# Substitutions in a minibinder against a nuclear transport factor 2 family protein

The target was a nuclear transport factor 2 family protein from Mucilaginibacter.

Target sequence: MKNAQTIEESVAFYVKAWNEKEPEAIKAALNQCLTPDITYIDVMTPLVNGIEEFTNLILHSHSISPGRTFHLPKPLEAHNNTALYTWILRRPGKPDHYAMDFVEYNDEHKITRIVGFINPSALA

Starting binder sequence: STLLERVEAVARRMGEDRPEIRAALGFLNNSDMLEQLRRYLREGRISEETYRRARARYERDLREMEEIVRRLEEEDAEERAAS

Structure prediction before any mutation:
């Protein structure tokens, strides 16, 4: 018998996807937590639409920052099919970068929209 | 001096590898969070409720970082006074 996935579990799969390096593993993790019509934006990313584009975003992130990882330092806050969480980007030899995501999710707790709040200067 | 400048000063004296110093530096380098929140609200990409929740969470995190920096400054001052 399979228990219903929580939003916390969906966000955990999302973070796992960012930490996976192989395209197949990335896609598998994303498919556990995102809807097929997922959208993502941040100040540097005009629009990412769908699992294939999202996979390419994650792969590109590895190529420009080898060895980097993402982590959530504290629990997310959820309300009315939306959630907020802080994440940390850790890169070898560089300061950590703290940022925030806002996500919308459906009643099956699959994420449908992500808005990231990052500082591009800190990532350079 | 700004909070970022304060933590940078502590980092030079105590080392950047301490976890709390790494956290403060990493957090404070995202200095345009409030402007991004305001812009996305203006553009209709987030609701007013979402904006207030995200701002409140950011402000709580900022207060936590300020307290960490203050405690580090006290530790540094005590070490200098004892030497």
């Amino acid at each position: 018998m399979k228990n219903a996935q929580t939003i916390e579990e969906s966000v955990a799969f999302y973070v796992k996807a960012w930490n996976e390096k192989e395209p197949e593993a990335i896609k598998a993790a994303l498919n556990q937590c995102l809807t097929p019509d997922i959208t993502y934006i941040d100040v540097m990313t005009p629009l990412v639409n769908g699992i294939e584009e999202f996979t390419n975003l994650i792969l590109h992130s590895h190529s420009i920052s080898p060895g980097r990882t993402f982590h959530l330092p504290k629990p997310l806050e959820a309300h009315n099919n939306t959630a907020l969480y802080t994440w940390i980007l850790r890169r070898p030899g560089k300061p950590d970068h703290y940022a925030m995501d806002f996500v919308e999710y459906n009643d099956e707790h699959k994420i449908t929209r992500i808005v990231g709040f990052i500082n591009p200067s800190a990532l350079a | 001096s700004t909070l970022l400048e304060r933590v940078e000063a502590v980092a030079r004296r105590m080392g950047e590898d301490r976890p709390e110093i790494r956290a403060a530096l990493g957090f404070l380098n995202n200095s345009d969070m409030l402007e991004q929140l305001r812009r996305y609200l203006r553009e209709g990409r987030i609701s007013e409720e979402t904006y207030r929740r995200a701002r409140a969470r950011y402000e709580r995190d900022l207060r936590e970082m300020e307290e960490i920096v203050r405690r580090l400054e006290e530790e540094d001052a005590e070490e200098r006074a004892a030497s």

All structures and effects described here are computed predictions that have not been verified by measurement.

Step 1. The first substitution was Asp32 to Asn, in a binder loop that only grazed target Ile118 and Asn119. The mutant was predicted to bind more avidly and became the parent sequence. Asn32 settled against Asn119, although two contacts elsewhere disappeared. A neutral amide may be easier than a carboxylate to shield from water here.

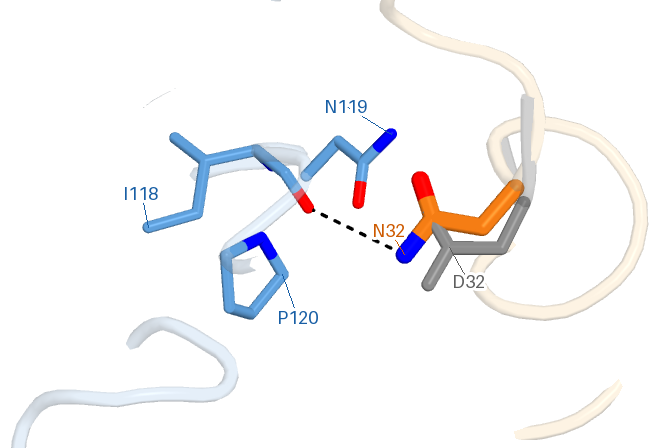
Asp32 to Asn, with the old side chain gray, the new one orange, and target Ile118, Asn119 and Pro120 blue. Each close-up shows one of several predicted models, with close polar atoms joined by dashes; the text goes by what most predictions agree on, which may be fewer bonds.

Step 2. Arg22 to Pro was paired with Arg45 to Ala. Binder Arg22 had formed a salt bridge with target Asp96, while Arg45 lay against target Ile41. Probably, the pair left the binder binding less tightly, and it was dropped. Both contacts vanished, though Ala45 kept a backbone hydrogen bond to target Arg113. Either loss, or proline straining helix 2, could have been responsible.

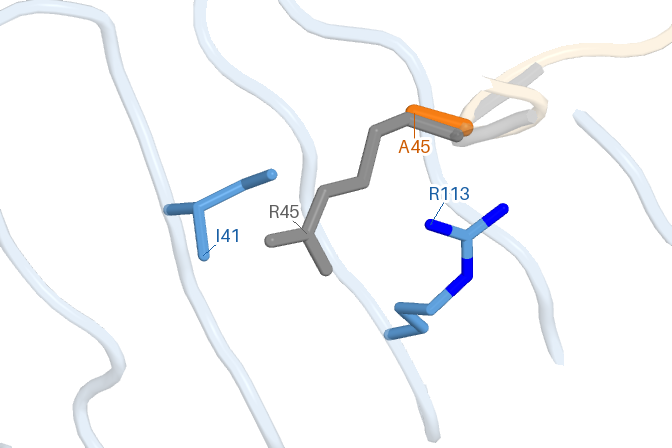
Arg45 to Ala, beside target Ile41 and Arg113.

Step 3. Gln36 to Phe came with Glu49 to Ile. The glutamine had touched target Phe117 and hydrogen-bonded to the Ile118 backbone, and the glutamate had bonded to target His79. Engineered into the parent sequence, they greatly loosened predicted binding and were discarded. Phe36 reached target Val43 and Ile118 through Pro120, while Ile49 found no lasting partner. The added packing apparently could not repay the lost hydrogen bonds.

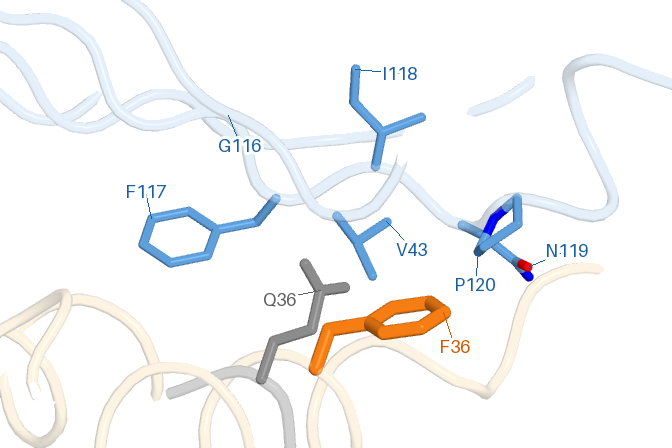
Gln36 to Phe, with target Val43 and Gly116 through Pro120.

Step 4. Asn29 to Gln lengthened a binder residue that rested on target Ala122 and bonded through its backbone to target Asn119. This mutant was expected to bind less avidly and was set aside. Gln29 merely brushed those residues and target Pro95, suggesting that the extra methylene spoiled a close fit.

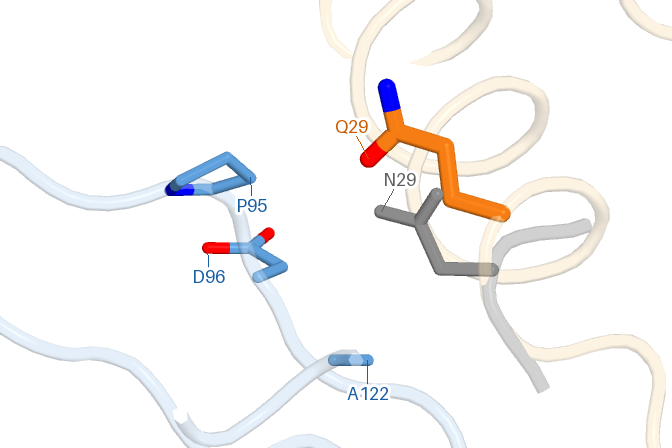
Asn29 to Gln, near target Pro95, Asp96 and Ala122.

Step 5. Arg57 to Gly and Asp61 to Glu altered binder helix 4. Arg57's contacts had included a salt bridge to target Glu77 and hydrogen bonds to Thr86 and the Pro75 backbone, while Asp61 paired with target Lys74. The binder probably held about as tightly, and the parent sequence stayed. Gly57 gave up those bonds, Glu61 kept its bridge, and the binder shifted, trading contacts at target Tyr98 for others at Met100 and Leu84. That rearrangement may have offset the losses.

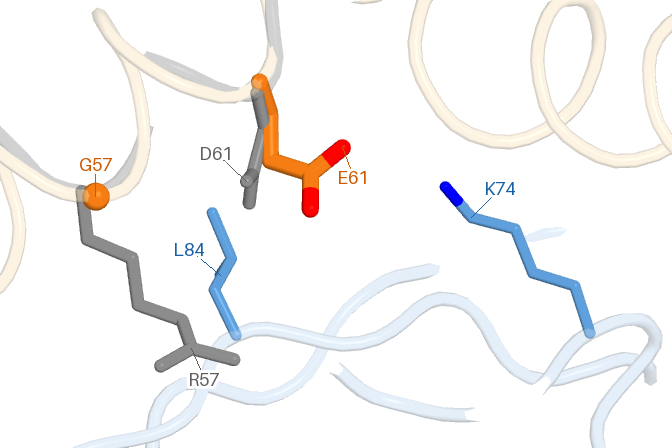
Arg57 to Gly and Asp61 to Glu near target Lys74 and Leu84, with the old binder overlaid on the new pose.

Step 6. Leu37 to Gln accompanied Arg53 to Phe. The leucine had touched target Phe117, and the arginine had hydrogen-bonded to target Thr82 while leaning on Leu84. Together they loosened modelled binding sharply and were rejected. Gln37 still met Phe117, and Phe53 lay against target Glu77 and Leu84 without the hydrogen bond. That loss, or placing a polar amide against a hydrophobic ring, could explain the cost.

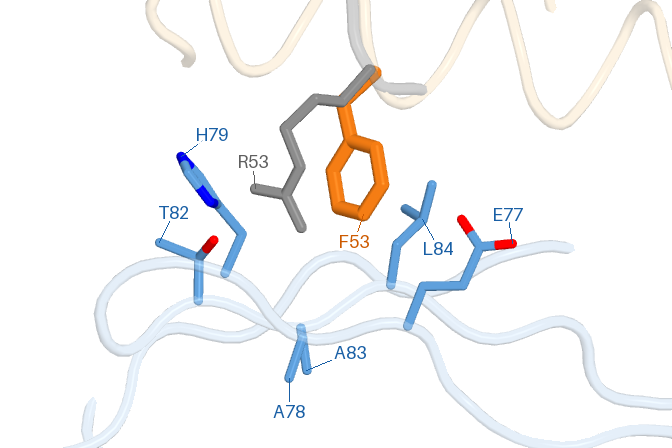
Arg53 to Phe, with target Glu77, His79, Thr82 and Leu84.

Step 7. Next came Ser31 to Lys and Ala54 to Val. The serine had skimmed target Asn119, and the alanine sat on target Leu84. The mutant was predicted to bind much like the parent sequence, which was retained. Lys31 remained peripheral, while Val54 additionally reached target Phe117. Any benefit from that packing was presumably small or cancelled by the lysine.

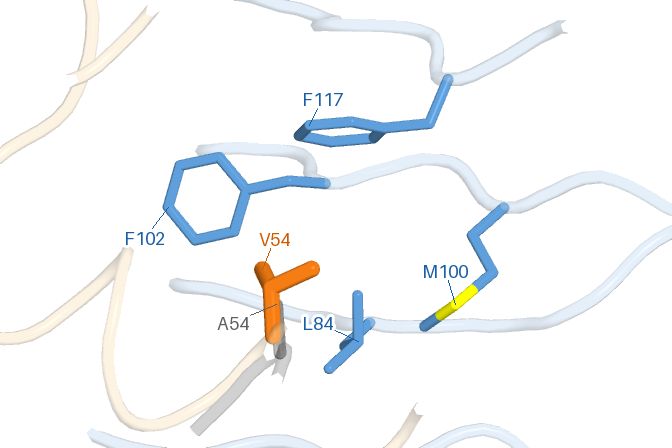
Ala54 to Val, among target Leu84, Met100, Phe102 and Phe117.

Step 8. Phe27 to Tyr added a hydroxyl to the binder ring lying against target Tyr98. Probably, this left the binder binding less tightly, so it was not kept. Tyr27 still met Tyr98, and binder Arg57 lost its hydrogen bond to target Thr86. The local contacts offered no clear explanation.

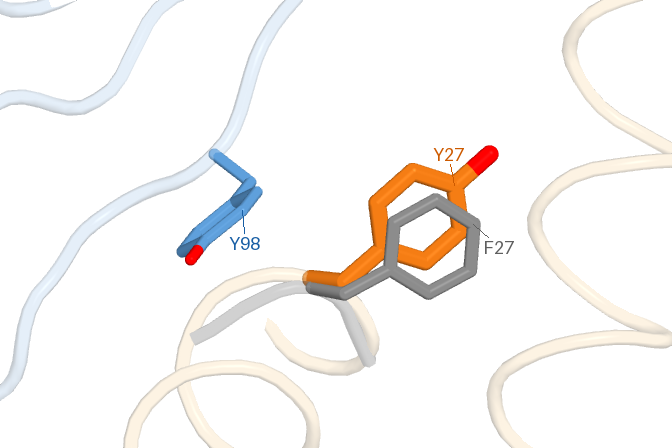
Phe27 to Tyr, beside target Tyr98.

Step 9. Ala23 to Val was combined with Asn29 to Asp. The alanine had hardly reached target Tyr98, and the asparagine contacted target Asn119 and Ala122. Introduced into the parent sequence, the pair greatly weakened computed binding and was abandoned. Val23 now pressed on Tyr98 and Asp29 kept both contacts, so contacts alone did not explain the result. Repulsion between Asp29 and nearby target Asp96 was one possibility.

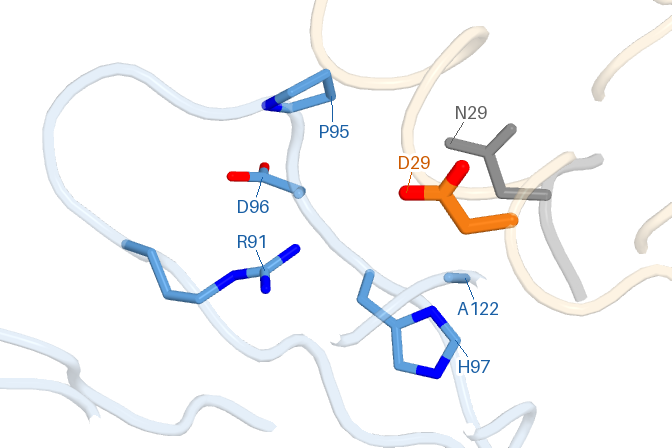
Asn29 to Asp, near target Arg91, Asp96, His97 and Ala122.

Step 10. Arg22 to Leu replaced the binder's salt-bridge partner for target Asp96. The mutant was expected to bind far less avidly and was discarded. Leu22 scarcely reached Asp96, and binder Arg57 also rearranged its bonds. With no second substitution involved, the result pointed to the charge pair as an important anchor.

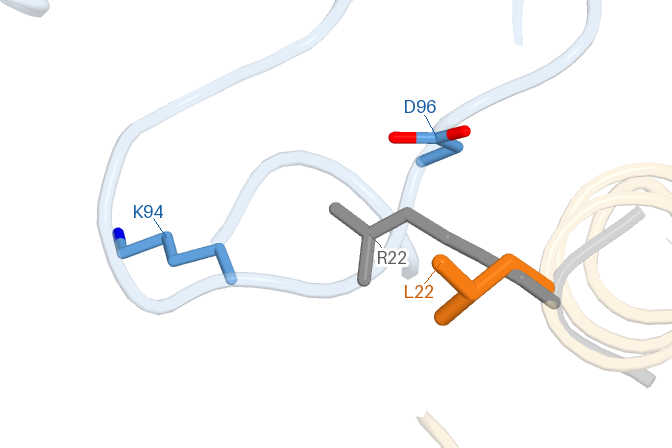
Arg22 to Leu, with target Lys94 and Asp96.

Step 11. Thr50 to Ile and Ala54 to Ile changed neighbouring turns of binder helix 4, which had touched target Phe102 and Leu84, respectively. They probably left the binder binding more tightly, and both entered the parent sequence. Ile50 stayed on Phe102, while Ile54 spanned target Leu84, Phe102 and Phe117. The larger aliphatic side chains likely covered this hydrophobic patch more fully, though neither could be credited alone.

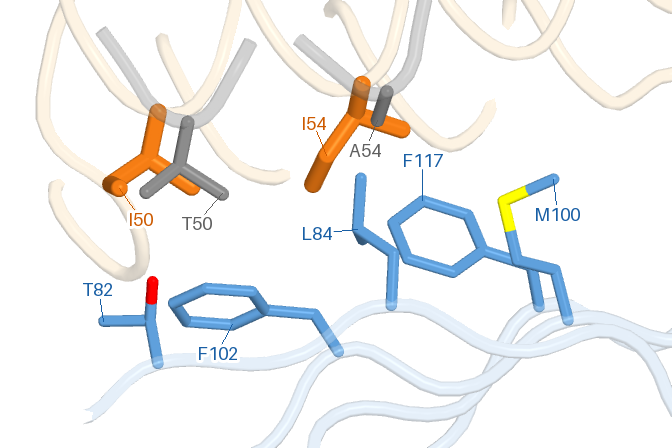
Thr50 to Ile and Ala54 to Ile, among target Leu84, Met100, Phe102 and Phe117.

Step 12. Arg53 to Phe was now made alone, where the arginine hydrogen-bonded to target Thr82. In the new parent sequence it loosened predicted binding and was dropped. Phe53 lay against target His79 and Leu84, and binder Arg22 lost its salt bridge. Ring packing seemed a poor exchange for the polar bond, although the distant loss may have contributed.

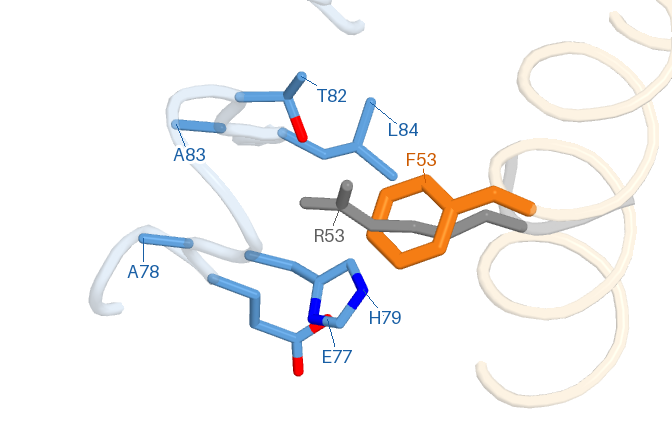
Arg53 to Phe, near target His79, Thr82 and Leu84.

Step 13. Asn29 to Gln returned, with the binder's asparagine now also hydrogen-bonding to target His97 and the Asp96 backbone. The mutant was predicted to bind less avidly and was not retained. Gln29 kept only its backbone bond to target Asn119, and binder Arg22 again parted from Asp96. As in step 4, the shorter amide appeared to fit better.

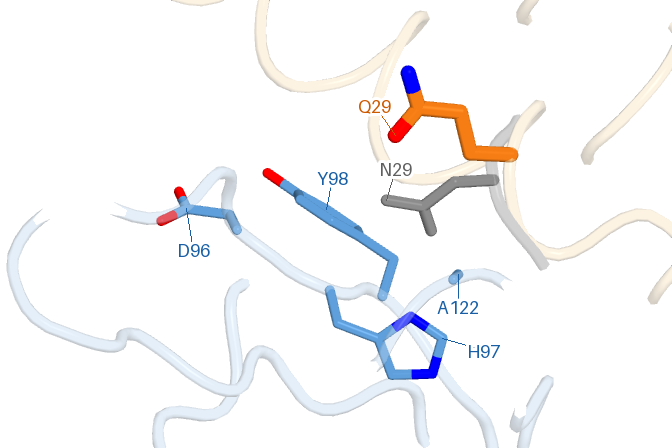
Asn29 to Gln, with target Asp96, His97, Tyr98 and Ala122.

Step 14. Leu37 to Ala was joined by Arg45 to His. The leucine had rested on target Phe117, and the arginine on target Ile41, with a backbone bond to Arg113. Probably, the pair left the binder binding more tightly, and it was carried forward. His45 preserved both contacts, Ala37 nearly withdrew from Phe117, and binder Ile54 exchanged target Phe102 for Met100. Repacking may have helped, but the contacts did not clearly account for the gain.

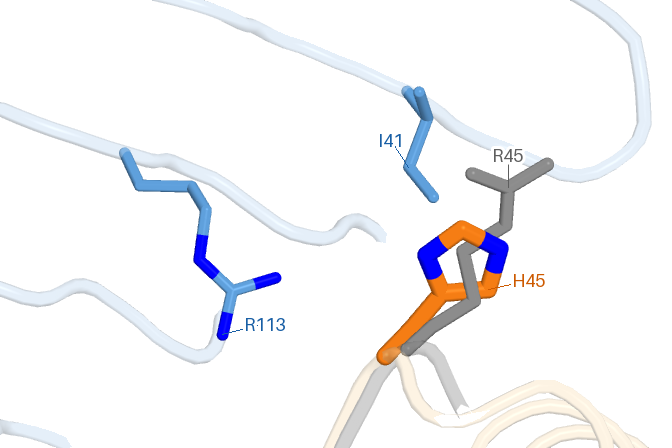
Arg45 to His, beside target Ile41 and Arg113.

Step 15. Phe27 to Leu replaced the binder's aromatic partner for target Tyr98. Engineered into the parent sequence, it greatly loosened modelled binding and was rejected. Leu27 still touched Tyr98, while contacts along binder helix 4 changed. Taken with step 8, this suggested a preference for a flat ring without a hydroxyl.

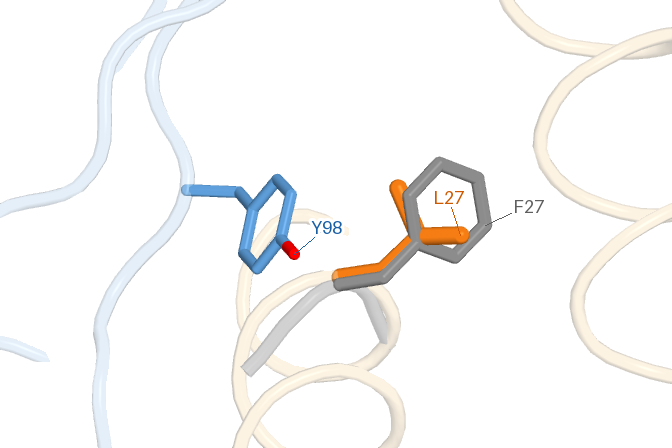
Phe27 to Leu, beside target Tyr98.

Step 16. Arg38 to Glu came with Arg57 to Gln. Binder Arg38 had no stable target partner, whereas Arg57 engaged target Glu77, Leu84 and Thr86, close to positively charged Lys74. The mutant was expected to bind less avidly, and the parent sequence stood. Gln57 touched only target Met100. Losing the arginine's bonds without the shift seen in step 5 may have mattered, as may the charge reversal at position 38.

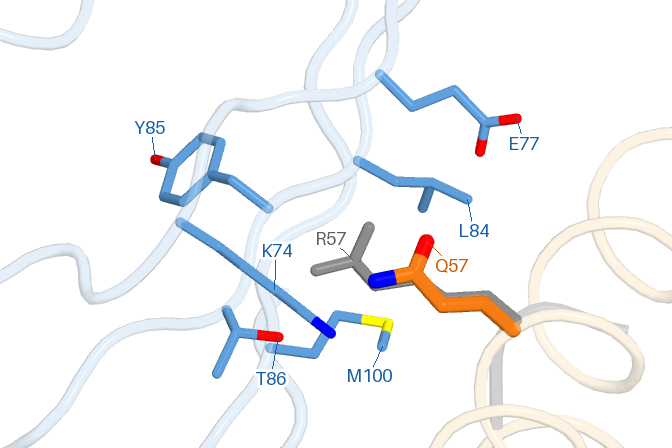
Arg57 to Gln, among target Lys74, Glu77, Leu84, Thr86 and Met100.

Step 17. Gly26 to Leu was paired with Asn29 to Gln. The glycine had shared a backbone-to-backbone hydrogen bond with target Tyr98, and the asparagine engaged target Asp96, His97, Asn119 and Ala122. The pair probably left the binder binding far less tightly, and it was discarded. Leu26 pressed on Asp96 and Tyr98 without the backbone bond, binder Asn30 lost its own bond to Tyr98, and Arg22's salt bridge broke. Leucine's bulk may have wedged the chains apart, though Gln29 had already been unfavorable alone.

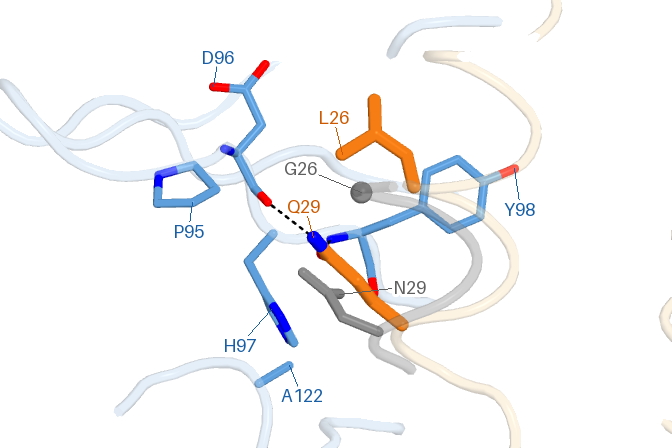
Gly26 to Leu and Asn29 to Gln, with target Pro95 through Tyr98 and Ala122.

The best design came from step 14 and was predicted to bind far more tightly than the start, with a confidently modelled interface. It carried Asp32 to Asn, Leu37 to Ala, Arg45 to His, Thr50 to Ile and Ala54 to Ile.

Final binder sequence: STLLERVEAVARRMGEDRPEIRAALGFLNNSNMLEQARRYLREGHISEEIYRRIRARYERDLREMEEIVRRLEEEDAEERAAS

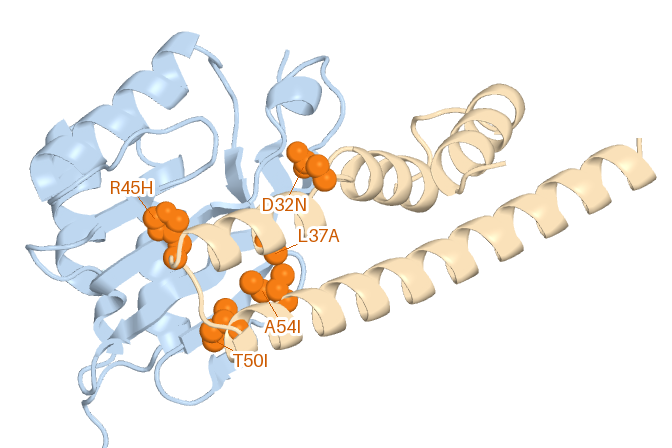
The final complex, with the target pale blue, the binder pale orange and the substituted side chains as orange spheres.

The predictions favored a hydrophobic centre with closely fitted polar edges. Binder Ile50 and Ile54, alongside the unchanged Met33, Tyr40 and Ile46, covered the target surface around Leu84, Met100, Phe102 and Phe117. Along target Asp96 to Tyr98, they favored a positive Arg22, a tiny Gly26, an aromatic Phe27 and a short, neutral Asn29, with binder Asn32 nearby against target Asn119. At the other edge, binder Arg53 and Arg57 supplied polar bonds to target Thr82, Glu77 and Thr86. Binder Ala37 and His45 were favored as a pair.

The predictions argued against trading the binder's salt bridges or hydrogen bonds for hydrophobic bulk, altering the ring at position 27, or lengthening the amide at 29. Bulk at 26 and negative charge at 29 were also suspect, although each was tried only alongside another substitution.